Biochemist: The site on Ta1429, a UPF0159 protein from Thermoplasma acidophilum, mixes charged, polar and greasy side chains. How can a nanobody cover the greasy ones while repaying the polar ones for the water they lose?

The target is: EKVRLIKYSNEREEMQKVLALLMYPFAEDASGIISRIKAMELSEASAILERIRDLRKNRRMKVGRPFEAVNYVFEVTTNYGAFRDLQRHRFLSIVRKPLTVSYGFDVPPIIAKMPDLSEEYAEAMKDAERVYRIIKERYGAWIAQYAVPFAYRYPVVFTTNLAEATYFIELRSTPQAHFDLRDIAIRMYNEIKSVHPSLAGIIKFV

The starting nanobody is: QVQLVESGGALVQPGGSLRLSCAASGFTFSDYQMRWYRQAPGKEREWVAAISYEGGSTAYEDSVKGRFTISRDDARNTVYLQMNSLKPEDTAVYYCAKEGDYVWGSYEYDSWGQGTQVTVSS

Modelled complex:
């Protein structure tokens, strides 16, 4: 899968944490917040989130620090060009494997439409794969990665939070965004909606 | 032991409607969000809809939004999927799923049943 959500927490717990942080500046003490949050029905909690959503008039308006408390771990398998663009966003951490030929390669759309050029492209990729295997056998995988063309895919694991994920998704889901990042953004949005239907409501400009 | 039993799948014509049910047992149903997935022949299982605990919030995959409605009846331990304006592309086995407790396996669930077949053809 191109985008996989590999770690998240139970939505009830995440909702309570976000609400506690939203209410803290207006509370007399922390124990009162905890009691109120535990007694709060989901409909009341969702109404608070809907109000916050409504106050955001455009995608440049951030959702606020309390949403930084909701954390996700994603695995994204994509080509090197898209990965470089992904790195420009301030994610909490990024871990990657050495580049390899094991995950296949992407063919640019303009090349894919031209059969003769597409065949030449595939042969070039096969040649690079052969060289990679020779180098890997003699010098190991870390050195062999220098033979891997940009078009090859590899998985990257990164952590983020709901505030940063909202910013990334709303920025990169627009038609103006590069196709690879737009696809990743939309897939991340769907993953979050599937596990956190209430909290995902804060993501407005998709 | 967690058990989820889907029912209501049938053969329908394009434009028709169906209501799927999922009877749940073996856990405190109201504490968990419930989800529907589907798997068409030769395709990976895909998420369709989710409903939060207590039923306050719902979410839908874009291709079904406006046509499908997820709901739950906590007194009957049952989640539903109302499917309207059905299209041939909706043909799949539909599975309900319970929100898992484990944080590491992403959206893996404790169990889901064998699914219920929905076929939309003229």
């Amino acid at each position: 899968e191109k985008v996989r959500l590999i770690k998240y927490s139970n939505e009830r717990e995440e909702m309570q944490k976000v609400l506690a942080l939203l209410m803290y500046p207006f509370a007399e003490d922390a124990s009162g917040i905890i009691s109120r949050i535990k007694a709060m029905e989901l409909s009341e909690a969702s109404a608070i989130l809907e109000r916050i959503r409504d106050l955001r008039k455009n995608r440049r308006m951030k959702v606020g620090r309390p949403f930084e408390a909701v954390n996700y771990v994603f695995e994204v398998t994509t080509n090197y060009g898209a990965f470089r663009d992904l790195q420009r966003h301030r994610f909490l951490s990024i871990v990657r494997k050495p580049l390899t030929v094991s995950y296949g390669f992407d063919v640019p759309p303009i090349i894919a439409k031209m059969p003769d050029l597409s065949e030449e492209y595939a042969e070039a990729m096969k040649d690079a794969e052969r060289v990679y295997r020779i180098i890997k056998e003699r010098y190991g995988a870390w050195i062999a990665q220098y033979a891997v063309p940009f078009a090859y895919r590899y998985p990257v694991v990164f952590t983020t939070n709901l505030a940063e994920a909202t910013y990334f998704i709303e920025l990169r889901s627009t038609p103006q965004a590069h196709f690879d990042l737009r696809d990743i953004a939309i897939r991340m949005y769907n993953e979050i909606k599937s596990v956190h239907p209430s909290l995902a409501g804060i993501i407005k400009f998709v | 032991q967690v058990q989820l039993v889907e029912s209501g799948g049938a053969l329908v014509q394009p434009g028709g409607s169906l209501r799927l049910s999922c009877a749940a047992s073996g856990f405190t149903f109201s504490d968990y969000q419930m989800r529907w997935y589907r798997q068409a022949p030769g395709k990976e299982r895909e998420w369709v809809a989710a409903i939060s605990y207590e039923g306050g919030s719902t979410a839908y995959e874009d291709s079904v939004k406006g046509r499908f409605t997820i709901s739950r009846d906590d007194a009957r331990n049952t989640v539903y999927l109302q499917m309207n304006s059905l299209k041939p592309e909706d043909t799949a086995v539909y599975y309900c799923a319970k929100e898992g407790d484990y944080v590491w396996g992403s959206y893996e669930y404790d169990s889901w049943g064998q699914g219920t077949q929905v076929t939309v053809s003229s």

Structural biologist: All structures and outcomes here are computed rather than measured, with binding changes reflecting how a model rates each predicted interface. Numbering is sequential along each chain, without an antibody scheme. The starting design has no reliable placement on the target.

Biochemist: What comes of S to T at position 106 and Y to F at position 109, in the binder's CDR3?

Structural biologist: Predicted binding is unchanged and still poor. Adding a methyl and removing a hydroxyl leave the placement uncertain, so the start remains the running best.

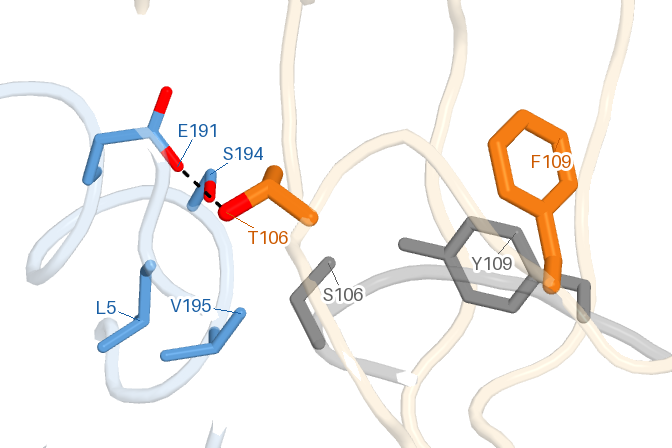
S to T at position 106 and Y to F at position 109, with the old binder overlaid on the new pose, old side chains gray, new ones orange, and target L5, E191, S194 and V195 blue. Here and below, any dashes link polar atoms that lie close in one sampled model; the discussion ignores those that don't recur across predictions.

Biochemist: And Q to R at position 33, in CDR1, with Y to F at position 109?

Structural biologist: Predicted affinity rises sharply, making this the running best. In the now defined pose, R33 lies against target V195 and hydrogen-bonds to its backbone, while F109 meets target R4 and I6. Arginine's long reach may help, though neither substitution appears alone.

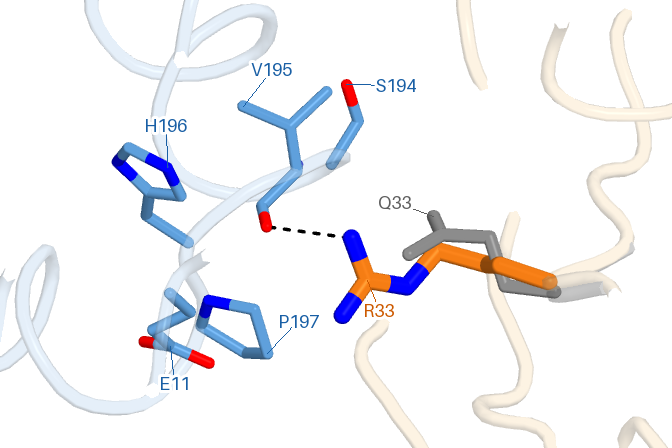
Q to R at position 33, old binder overlaid on the new pose, near target E11, V195 and P197.

Biochemist: What about S to W at position 52, in CDR2, and W to K at position 104, in CDR3?

Structural biologist: Predicted binding is essentially unchanged, so neither is kept. Unlike serine, W52 rests on target V195 and P197, but binder R35 stops pressing against target S194, perhaps offsetting that gain. Position 104 makes no lasting contact either way.

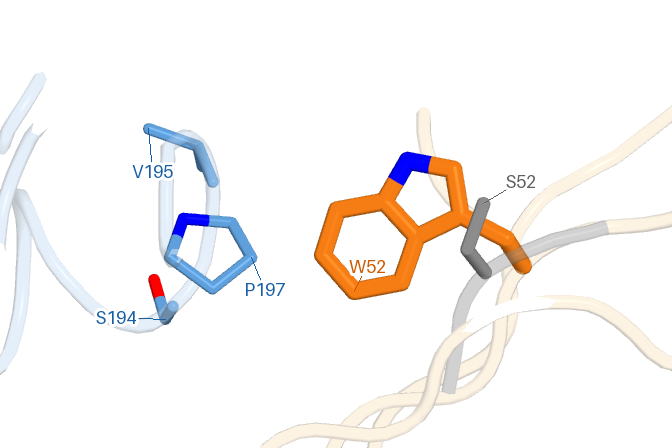
S to W at position 52, with target S194, V195 and P197.

Biochemist: Suppose E to W at position 54, in CDR2, accompanies W to K at position 104?

Structural biologist: Predicted affinity falls steeply, and the placement becomes uncertain. E54 forms a salt bridge with target R12, which neutral tryptophan cannot replace. That loss is the likelier cause, since the previous variant tolerates K104.

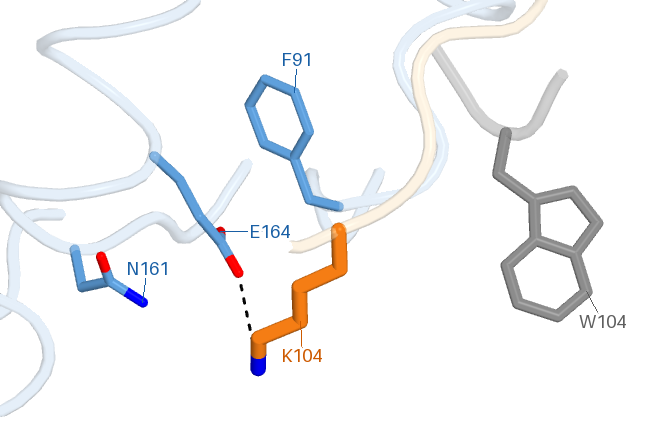
W to K at position 104, old binder overlaid on the new pose, near target F91, N161 and E164.

Biochemist: How do Y to N at position 102 and Y to M at position 107 fare?

Structural biologist: They are predicted to diminish binding greatly, leaving no dependable pose. In the running best, these CDR3 tyrosines cover the target's Y8 to N10 loop. Y102 hydrogen-bonds to target E13 and the N10 backbone, and Y107 to target N10 and, backbone to backbone, Y8. The replacements probably cannot match broad rings with polar tips.

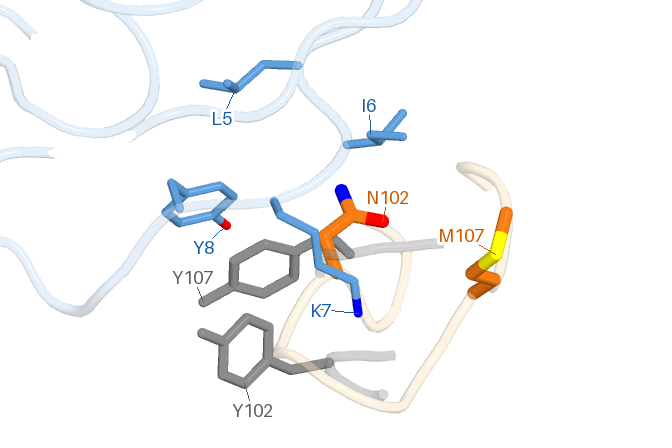
Y to N at position 102 and Y to M at position 107, old binder overlaid on the new pose, near target L5 through Y8.

Biochemist: And S to D at position 30, in CDR1?

Structural biologist: Predicted binding stays about level, and the running best stands. Neither side chain engages the target steadily, and small contact changes elsewhere bring no net benefit.

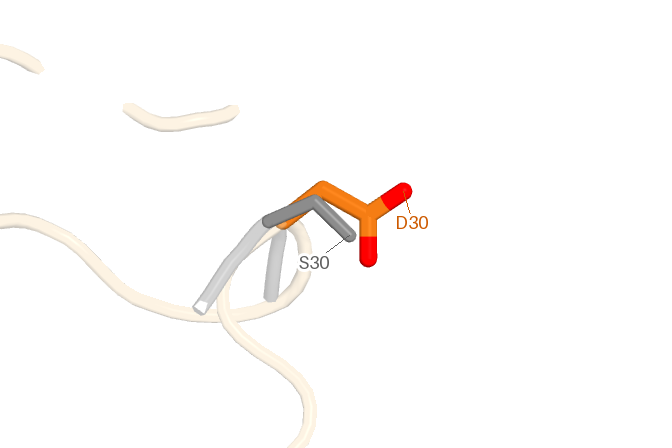
S to D at position 30, with no target residue close enough to draw.

Biochemist: What does W to K at position 104 do alone?

Structural biologist: Predicted binding is improved, and this becomes the running best. Neither residue holds a steady contact with the target, so the contacts do not explain the gain.

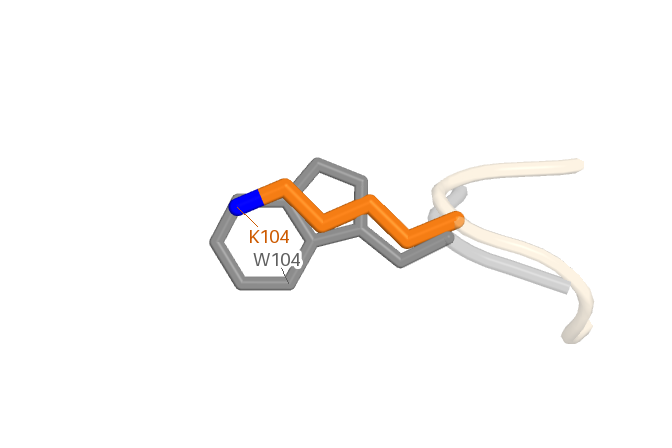
W to K at position 104, with no target residue within drawing range.

Biochemist: Take R to Q at position 33, G to S at position 56 and K to W at position 104.

Structural biologist: Predicted binding is greatly reduced, with no trustworthy pose. Losing R33's hold on target V195 is a plausible cause. However, the favorable K104 also goes, and replacing glycine could constrain CDR2, although G56 has no steady target partner.

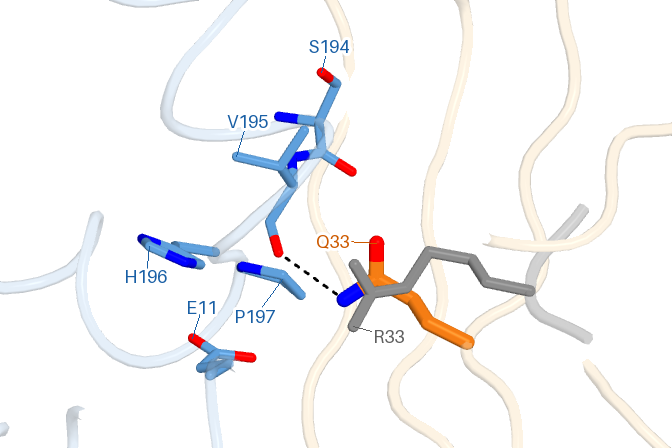
R to Q at position 33, with target E11 and S194 through P197.

Biochemist: What of R to L at position 33, E to V at position 99, Y to S at position 102, Y to N at position 107 and F to M at position 109?

Structural biologist: Predicted affinity falls a long way, and the pose shifts. L33 still touches target V195, but its side chain cannot hydrogen-bond. In CDR3, V99 loses glutamate's hydrogen bond to target Y8, S102 keeps target N10 but loses S9 and E13, and N107 and M109 disengage. The blame may be shared.

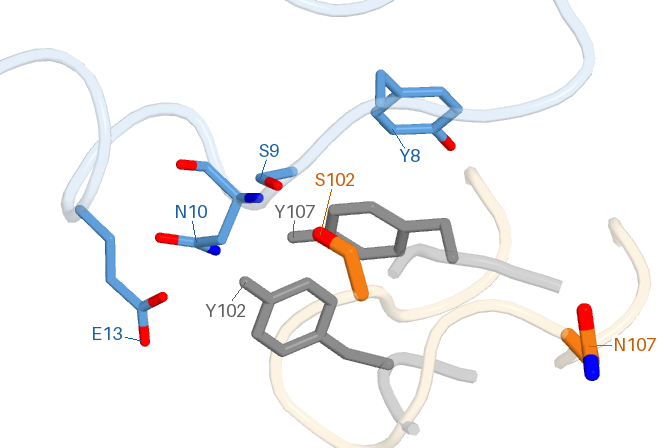
Y to S at position 102 and Y to N at position 107, with target Y8, S9, N10 and E13.

Biochemist: And R to K at position 33, with A to T at position 50 and Y to W at position 53 in CDR2?

Structural biologist: Predicted binding is reduced, so the running best stays. K33 keeps the backbone bond to target V195 and adds a salt bridge to target E11. T50 hydrogen-bonds to the backbone of target S194, a residue alanine only grazes. W53 trades a glancing contact with target N10 for R12 and L42. Losses elsewhere may outweigh these gains: binder R35 and E44 give up hydrogen bonds to target Y8 and K2, respectively.

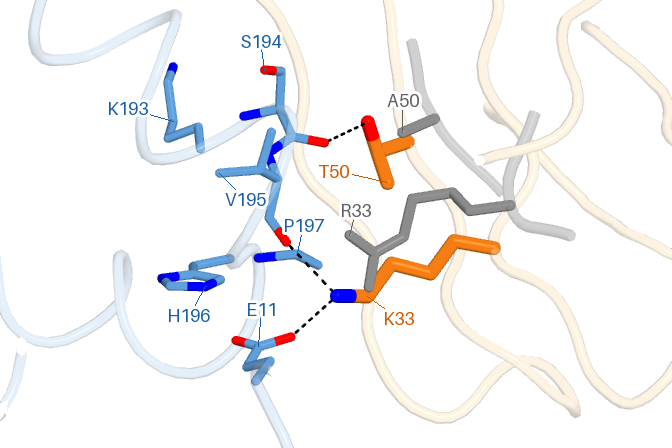
R to K at position 33 and A to T at position 50, with target E11 and K193 through P197.

Biochemist: What if R to K at position 33 and A to T at position 50 come with D to E at position 31, S to N at position 52 and D to E at position 101?

Structural biologist: That set is predicted to boost binding slightly, and all of it enters the running best. In a shifted pose, K33 and T50 make those same bonds, and both touch target P197. N52, where serine had no steady partner, hydrogen-bonds to target E11 and S198 and leans on L42. Positions 31 and 101 stay unengaged, while binder R35 and E44 again lose those hydrogen bonds. No single substitution can take the credit.

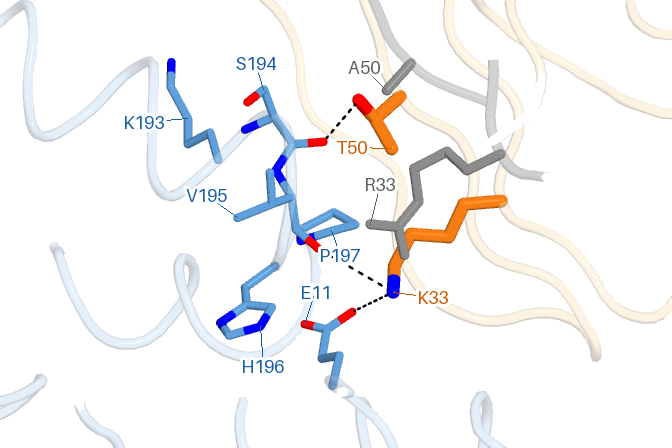
R to K at position 33 and A to T at position 50, beside target E11, S194, V195 and P197.

Biochemist: How about S to D at position 30, E to D at position 101 and S to D at position 106?

Structural biologist: Predicted affinity falls sharply, and the pose becomes unreliable. None of these positions had a steady target contact, so contacts offer no explanation. Added negative charge or altered loop shape might be responsible.

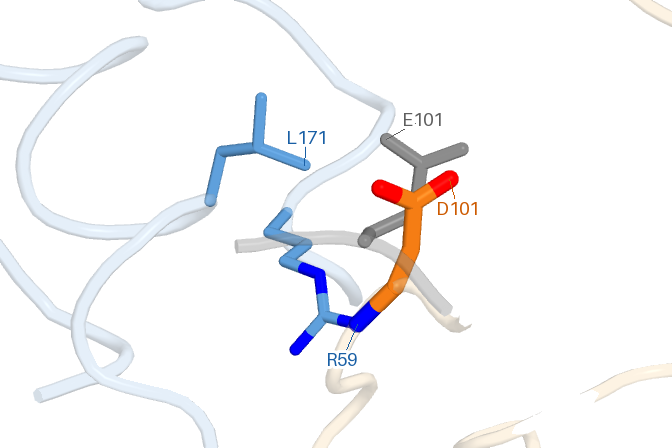
E to D at position 101, old binder overlaid on the new pose, near target R59 and L171.

Biochemist: And N to I at position 52?

Structural biologist: Predicted binding is strongly reduced. Isoleucine still meets target L42 but loses the hydrogen bonds to target E11 and S198, and binder K33 and T50 lose some packing. Since the two side chains are similar in size, the polar amide seems to be what matters.

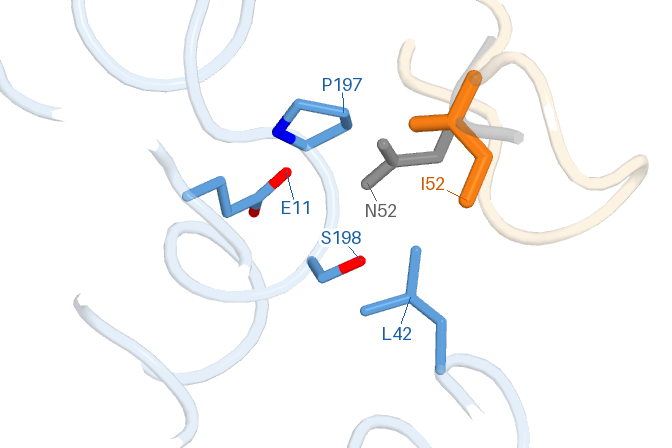
N to I at position 52, with target E11, L42, P197 and S198.

Biochemist: What follows from E to F at position 54 and Y to F at position 107?

Structural biologist: The pair is predicted to diminish binding severely, and no convincing placement remains. It removes both the carboxylate that pairs with target R12 and a hydroxyl that may bond to target N10. Either could matter, though both variants with an aromatic at position 54 fare badly.

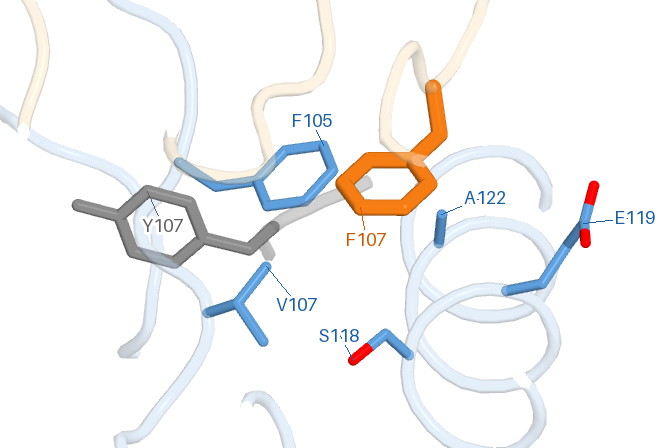
Y to F at position 107, old binder overlaid on the new pose, near target F105, V107 and E119.

Biochemist: Which design is best overall?

Structural biologist: The one carrying E31, K33, T50, N52, E101, K104 and F109. Its predicted binding is far better than the start's, with a confidently modelled interface.

Its sequence is: QVQLVESGGALVQPGGSLRLSCAASGFTFSEYKMRWYRQAPGKEREWVATINYEGGSTAYEDSVKGRFTISRDDARNTVYLQMNSLKPEDTAVYYCAKEGEYVKGSYEFDSWGQGTQVTVSS

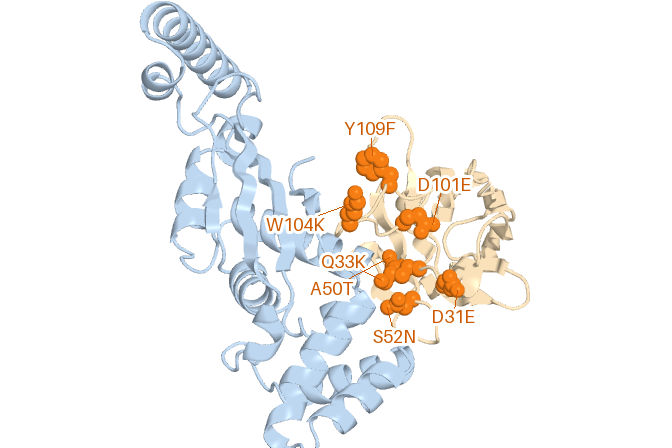
The final complex, target pale blue and binder pale orange, with side chains that differ from the start as orange spheres.

Biochemist: So what does this target want from a binder?

Structural biologist: The predictions favor side chains that combine packing with polar bonds. Binder position 33 suits a long, positive donor reaching target V195 and, as lysine, E11. CDR2 suits threonine at 50 against target S194, an amide at 52 between target E11 and S198, and an acid at 54 facing target R12. Tyrosines at 102 and 107 cover the target loop around N10, while framework W47 and D62 meet target K193 through packing and a salt bridge. Away from the contacts, lysine is favored over tryptophan at 104.

The clearest thing to avoid is trading the amide at 52 for a purely greasy side chain. With less certainty, because those substitutions come in groups, the predictions also disfavor aromatics at 54, replacing the tyrosines at 102 and 107, and adding several aspartates to the loops together.